Designing a minibinder against Tail component

A phenylalanine on one strand of the target, Tail component, offers its aromatic ring to a binder in a site that is otherwise rich in charged and polar groups. Every structure and binding outcome described here was computed, with no affinity measurement behind it.

Target sequence: MNKLIEKIFKGFKVDNVEIPVEFLVYKGKSTTYITYFRENTDTTLSGDDELINYVDYYDFHIYSKENYKKIVQKLKKILKENEFIWQPSRSSADMFEADTGYYHIVLNFAIINKEE

Starting binder, 82 residues: NNKGKPMTKAEKRKARRLQRYLIPRAAQAVPPDPEEFYRLMGELMALIIEMKDRGNPAWKASLENYKDLMEIFEEVQEEKAQ

A model of the two together, with the target as the first chain:
């Protein structure tokens, strides 16, 4: 799954600015970056006793010292184009982290997988 | 005190919000603050154990994230020692 997300976000840009997208930890110094991780897996999609499909839930954390509305919009678009399903009820409101000076939002997406 | 009791919907939401806080804060502590990292990882493990004991399936993903954070932390510490 991480390799799929890495492929989706290869060279991810907003307004010709490349935005780092990193699994769990961002070690750079950008004023805008994205981290992600799997938040849950749900194995109870079937009404039968057969567990053929899994639903993975991913948190995408956007951190920025600047306005990130366009980043939110483009991130939603690219993920929806790649079979991710927007989860507004599992996502956060806009936040400000006073100790770092970063604005922060969490966008949650679901994806259906067939792998064990 | 709630060992073995299934989590309510409200408790599951609170657990999700807590891990959503703990994981990024531990990640932010990785380069500069080992004491803070270990403290937050301790809180994350306590949450993982509670979720597992109380039938919240999110514990599996959280444990994988815990392990991956530990690996990333160890790699960063090795790089700093060189």
């Amino acid at each position: 799954m991480n390799k799929l997300i890495e492929k989706i976000f290869k060279g991810f840009k907003v307004d010709n600015v490349e935005i780092p997208v990193e699994f769990l930890v961002y070690k750079g110094k950008s004023t805008t970056y994205i981290t992600y991780f799997r938040e849950n897996t749900d194995t109870t999609l079937s009404g039968d006793d057969e567990l053929i499909n899994y639903v993975d839930y991913y948190d995408f954390h956007i951190y920025s010292k600047e306005n990130y509305k366009k980043i939110v919009q483009k991130l939603k678009k690219i993920l929806k184009e790649n079979e991710f399903i927007w989860q507004p009820s599992r996502s956060s409101a806009d936040m400000f982290e006073a100790d770092t000076g970063y604005y922060h939002i969490v966008l949650n997406f679901a994806i259906i997988n067939k792998e064990e | 005190n709630n060992k073995g009791k299934p989590m309510t919907k409200a408790e599951k939401r609170k657990a999700r919000r807590l891990q959503r806080y703990l994981i990024p804060r531990a990640a932010q502590a990785v380069p500069p603050d080992p004491e803070e990292f270990y403290r937050l990882m301790g809180e994350l493990m306590a949450l993982i154990i509670e979720m597992k004991d109380r039938g919240n399936p999110a514990w599996k993903a959280s444990l994988e994230n815990y392990k991956d954070l530990m690996e990333i932390f160890e790699e960063v510490q090795e790089e700093k020692a060189q």

The binder used its first and third helices. Its I23 and N65 met that phenylalanine, F37, while L69 and I72 lay against the neighbouring target loop at L24 and V25. Binder R20, R25 and E64 formed salt bridges with target D59, D99 and R38, respectively. Each round modified the best design so far and was compared with it. Replacements always refer to the binder.

Round 1. A27V enlarged a first-helix alanine that rested on target V25. Predicted affinity decreased, and the replacement was dropped. The valine still touched V25, but the binder shifted, losing contacts with target F37, E39 and R90 and gaining others at T41 and D42. The branched side chain probably needed more room than the original fit allowed.

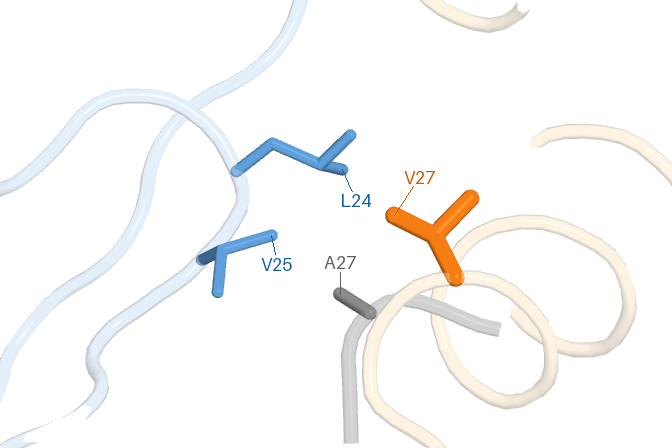
A27V beside target L24 and V25, with the old side chain gray, the new one orange and target residues blue, as in all close-ups. The close-ups each come from a single predicted structure, whose polar contacts are dashed; some don't hold up in repeat predictions, and the text doesn't count them.

Round 2. Q28R changed a first-helix glutamine that grazed target Y33, Y63 and E97, and D68E lengthened a third-helix aspartate lying against target F23. The pair was predicted to be tolerated but offered no gain and was not kept. The arginine formed a salt bridge with E97, and the glutamate reached target L24 as well as F23. Binder I72 lost touch with L24, which may have offset these additions.

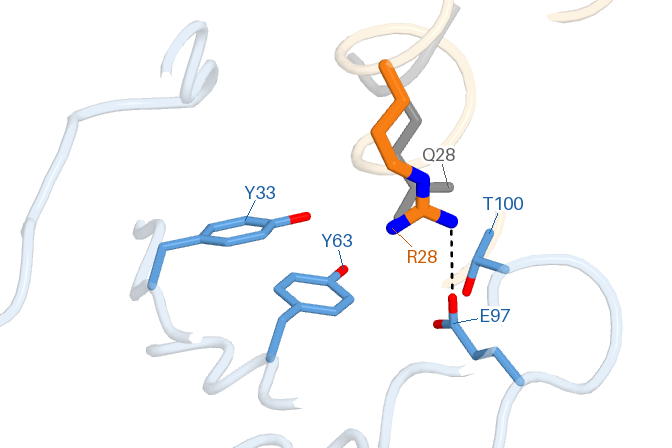
Q28R with target Y33, Y63, E97 and T100.

Round 3. P57T replaced a third-helix proline that only brushed target N40 and T41, while D68S shortened the aspartate against target F23. Predicted affinity increased, and this became the best design so far. The threonine hydrogen-bonded to target N40 and D42, the serine stayed against F23, and binder A61 gained contact with N40. Either the new hydrogen bonding or the removal of a charge beside an aromatic ring could have helped, since neither replacement was tested alone.

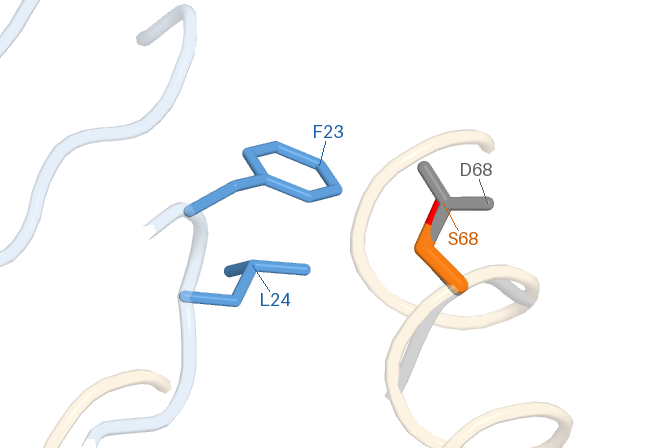
D68S with target F23 and L24.

Round 4. R25K exchanged the first-helix arginine paired with target D99 for another basic residue. Predicted affinity was essentially unchanged, so arginine stayed. The lysine formed salt bridges with both target E97 and D99, suggesting that either positive side chain suited this acidic patch.

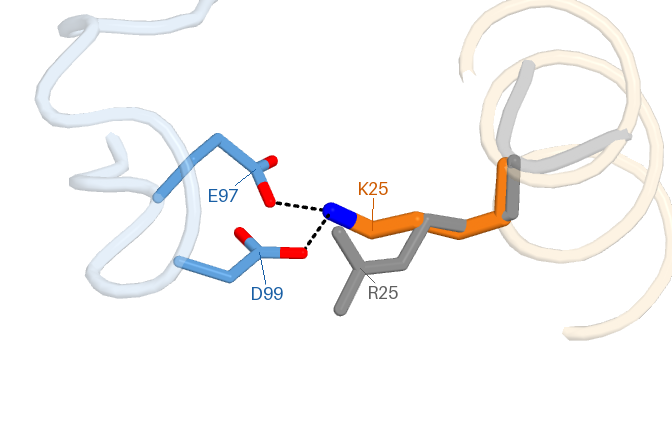
R25K with target E97 and D99.

Round 5. R25E reversed the charge facing target D99, and L69M replaced the third-helix leucine resting on target L24. The combination was predicted to be severely damaging and was discarded. The binder could no longer be placed reliably. Repulsion between the glutamate and the acidic patch was a plausible cause, although the methionine may have contributed.

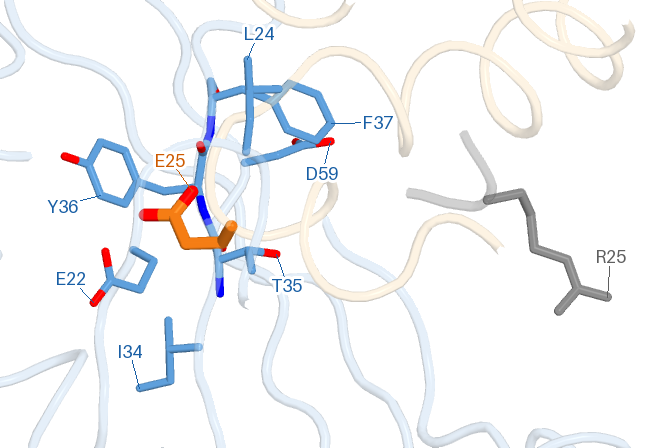
R25E laid onto the earlier design's pose, with target E22, L24, I34, T35, Y36, F37 and D59.

Round 6. V76M lengthened a third-helix valine at the edge of contact with target K27. This was predicted to be tolerated, without enough benefit to retain it. The methionine settled against K27, and the backbone of binder V30 hydrogen-bonded to the same lysine. Extra contact with such a flexible loop side chain may have been worth little.

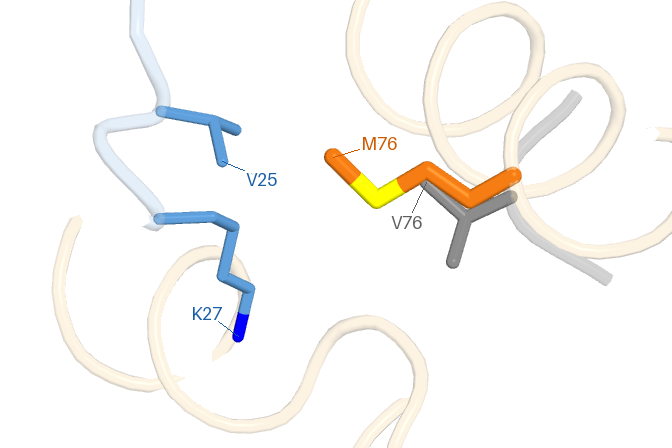
V76M with target V25 and K27.

Round 7. A61G removed the methyl group that the third helix set against target R38 and N40. Predicted affinity decreased sharply, and alanine was retained. The glycine hardly reached R38, and binder T57 lost its hydrogen bond to N40. The methyl probably filled a small space there, and glycine may also have made the helix less stable.

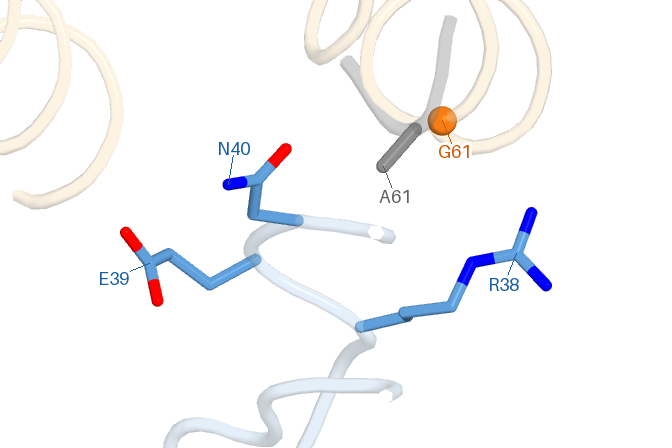
A61G with target R38, E39 and N40.

Round 8. E64D shortened the third-helix glutamate paired with target R38. Predicted affinity held steady, and the design kept glutamate. Aspartate preserved the salt bridge, presumably because the long arginine could meet an acid of either length.

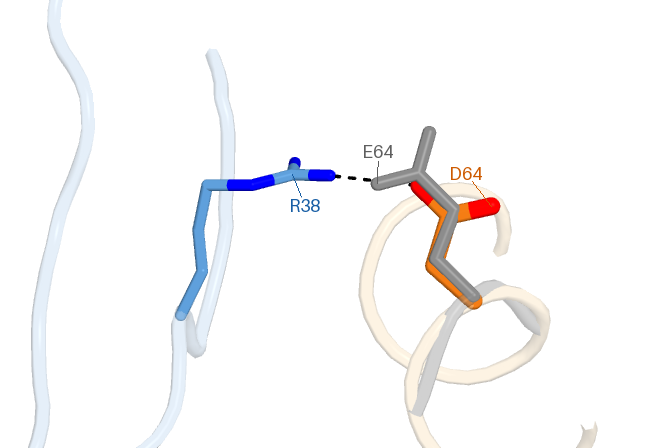
E64D with target R38.

Round 9. L69R put a charged residue in place of the leucine against target L24. It was predicted to be strongly damaging and was rejected. The arginine still touched L24, while binder Q19 lost a hydrogen bond to the backbone of target E39. A likely cost was holding a charge against a hydrophobic surface, where it would give up water without finding a partner.

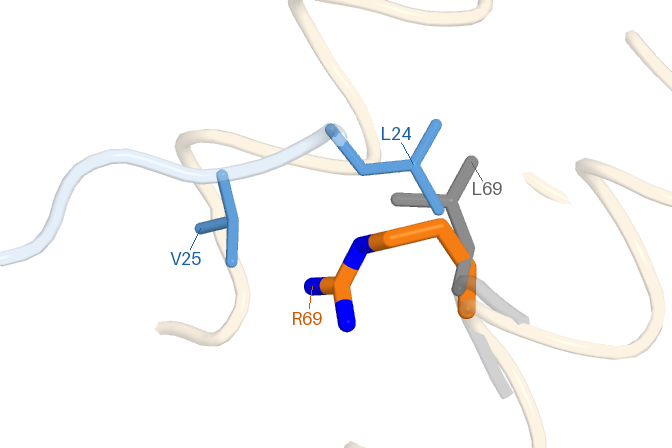
L69R with target L24 and V25.

Round 10. I23L altered the first-helix isoleucine on target F37. Alongside it, N65M replaced the third-helix asparagine that touched target L24 and F37 and hydrogen-bonded to the backbone of R38. A large decrease in predicted affinity followed, and neither was kept. The leucine made no lasting target contact, the methionine retained only F37, and binder Q19 again lost its bond to the target backbone. Poorer cover of the ring and the missing hydrogen bonds could both have mattered.

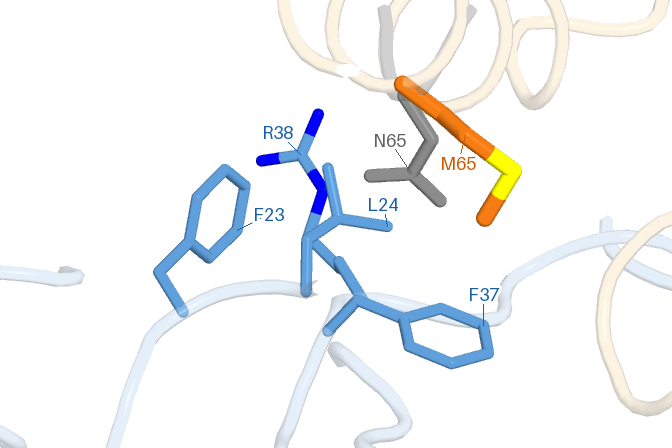
N65M with target F23, L24, F37 and R38.

Round 11. Q28P replaced the glutamine skimming target Y33 and Y63, and T57K replaced the threonine bonded to target N40 and D42. Together they were predicted to be highly damaging and were set aside. No dependable binding arrangement emerged. Proline may have distorted the first helix, or lysine may have fitted poorly where the short hydroxyl-bearing side chain had been.

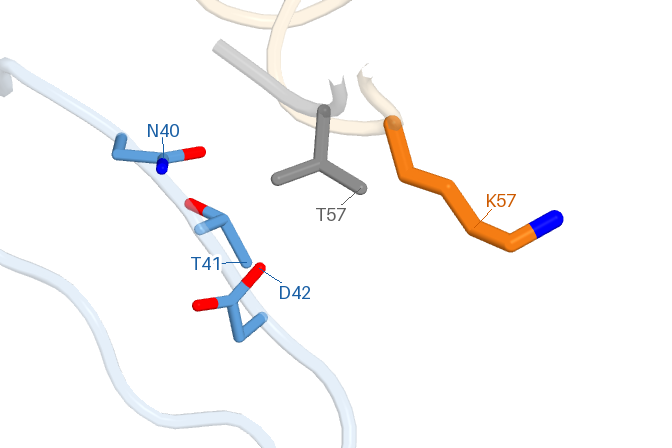
T57K laid onto the earlier design's pose, with target N40, T41 and D42.

Round 12. V76N made the valine near target K27 polar. Predicted affinity decreased, so valine remained. The asparagine was just as marginally in touch with K27, and the contacts did not explain the loss. Since methionine had been tolerated, the position may prefer a nonpolar residue or one better suited to a helix.

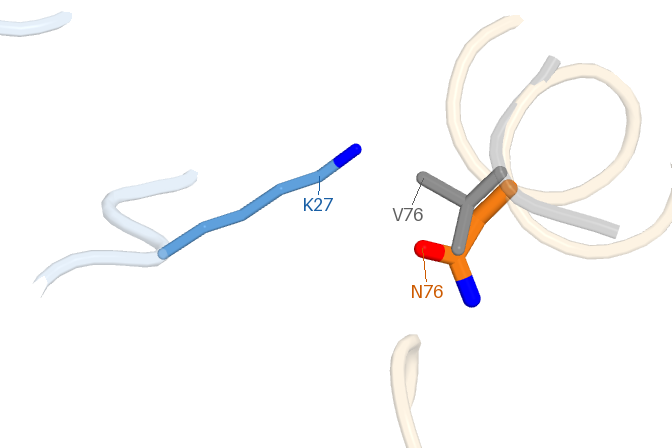
V76N with target K27.

Round 13. Q28P, at the glutamine near target Y33 and Y63, was combined with E64R, which reversed the charge paired with target R38. Predicted affinity fell steeply, and the pair was dropped. The binder's position on the target became uncertain. An arginine facing R38 would be expected to repel it, but the proline, shared with round 11, could also have been responsible.

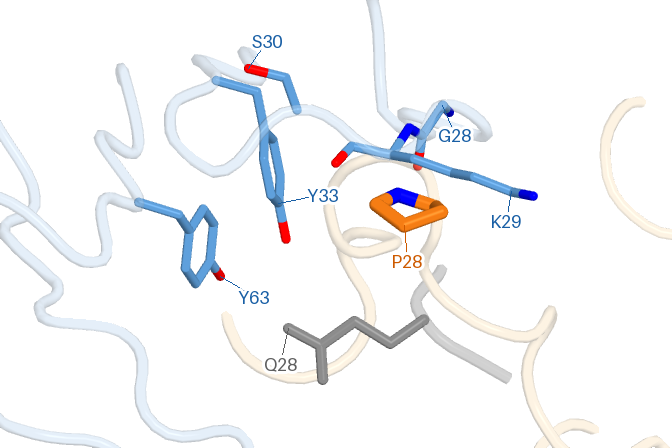
Q28P laid onto the earlier design's pose, with target G28, K29, S30, Y33 and Y63.

Round 14. S68A removed the hydroxyl from the serine against target F23. The replacement was predicted to be tolerated, leaving the best design so far as it was. Alanine kept the F23 contact, so the hydroxyl appeared dispensable.

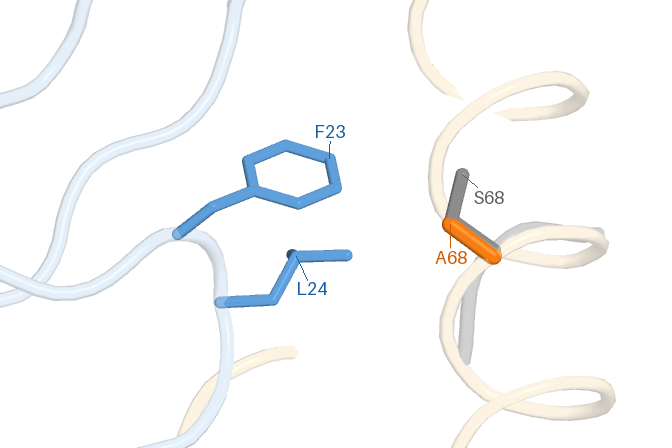
S68A with target F23 and L24.

Round 15. R16W replaced a first-helix arginine that touched target E39 and sat close to the like charge of target R90. This was predicted to be advantageous and was carried forward. The tryptophan hydrogen-bonded to E39 and lay against R90, probably trading repulsion for a favorable contact between an aromatic ring and a cation. Binder P24 gained contact with target F37 and H61, and binder V30 with target V25. The gain came even though binder Q19 lost its hydrogen bond to E39, and T57 and A58 lost theirs to target N40.

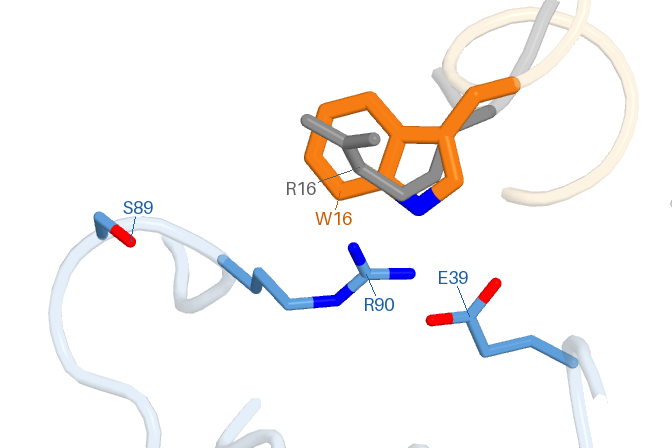
R16W with target E39, S89 and R90.

Round 16. A27K placed a long, charged side chain at the alanine against target V25, and E64D shortened the acid paired with target R38. The result was predicted to be very damaging and was not adopted. The complex could not be modelled with confidence. E64D alone had been tolerated in an earlier design, so lysine was the likelier cause, consistent with the limited room suggested by A27V.

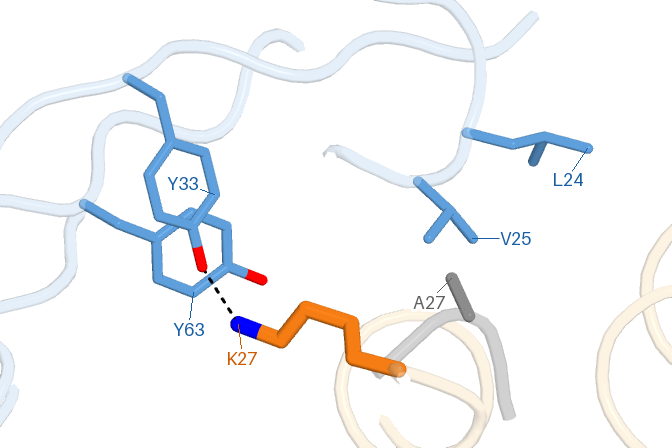
A27K laid onto the earlier design's pose, with target L24, V25, Y33 and Y63.

Round 17. I23V trimmed the isoleucine on target F37. Predicted affinity stayed about level, and isoleucine was kept. Valine maintained the F37 contact, and binder Q28 gained a hydrogen bond to target Y63. Branching close to the backbone, shared by valine and isoleucine but not leucine, may suit this spot.

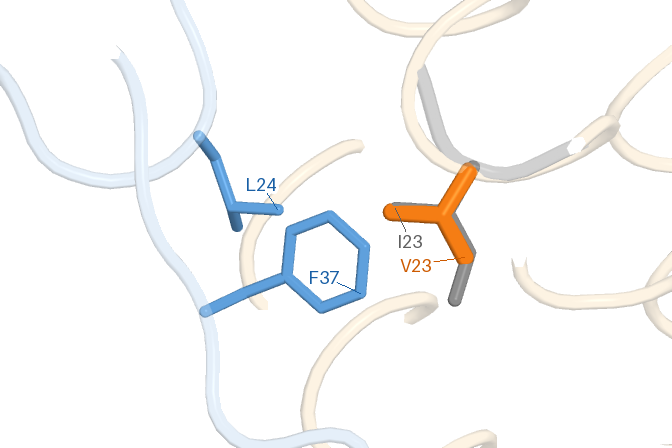
I23V with target L24 and F37.

The best design overall came from round 15 and carried R16W, P57T and D68S. Its predicted affinity was far above that of the starting binder, and its interface was modelled with confidence.

Final sequence: NNKGKPMTKAEKRKAWRLQRYLIPRAAQAVPPDPEEFYRLMGELMALIIEMKDRGNTAWKASLENYKSLMEIFEEVQEEKAQ

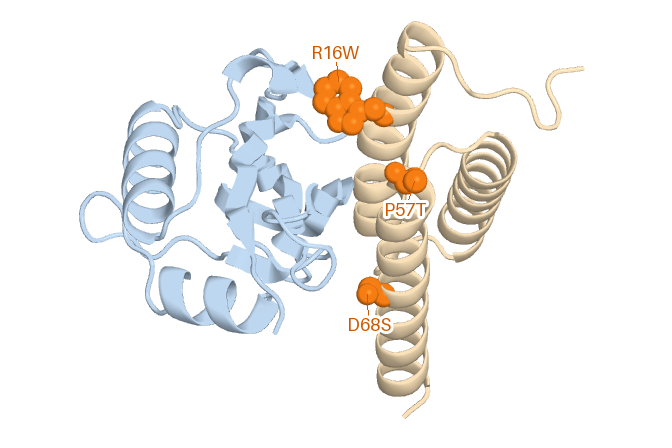
The final complex, with the target pale blue, the binder pale orange and side chains that differ from the start as orange spheres.

The predictions favored close nonpolar cover of target F37, L24 and V25. On the binder, that meant isoleucine or valine at 23, proline at 24, alanine at 27 and leucine at 69, supported by V30 and I72. Alanine suited position 61, serine or alanine served at 68 beside target F23, and valine or methionine served at 76 near target K27.

Around this core, they favored tryptophan at binder position 16 against target R90 and E39, and an acid at 64 facing target R38. Binder R20, paired with target D59, and N65, bonded to the R38 backbone, persisted in the final interface, though neither was tested alone. Position 25 accepted either arginine or lysine. The salt bridge from R25 and the hydrogen bonds from T57 were not among the final design's main contacts.

The predictions disfavored extra bulk at binder position 27, glycine at 61, arginine at 69 and asparagine at 76. Charge reversal at 25 or 64, proline at 28, lysine at 57, leucine at 23 and methionine at 65 or 69 also warranted caution, although each was seen only alongside another replacement.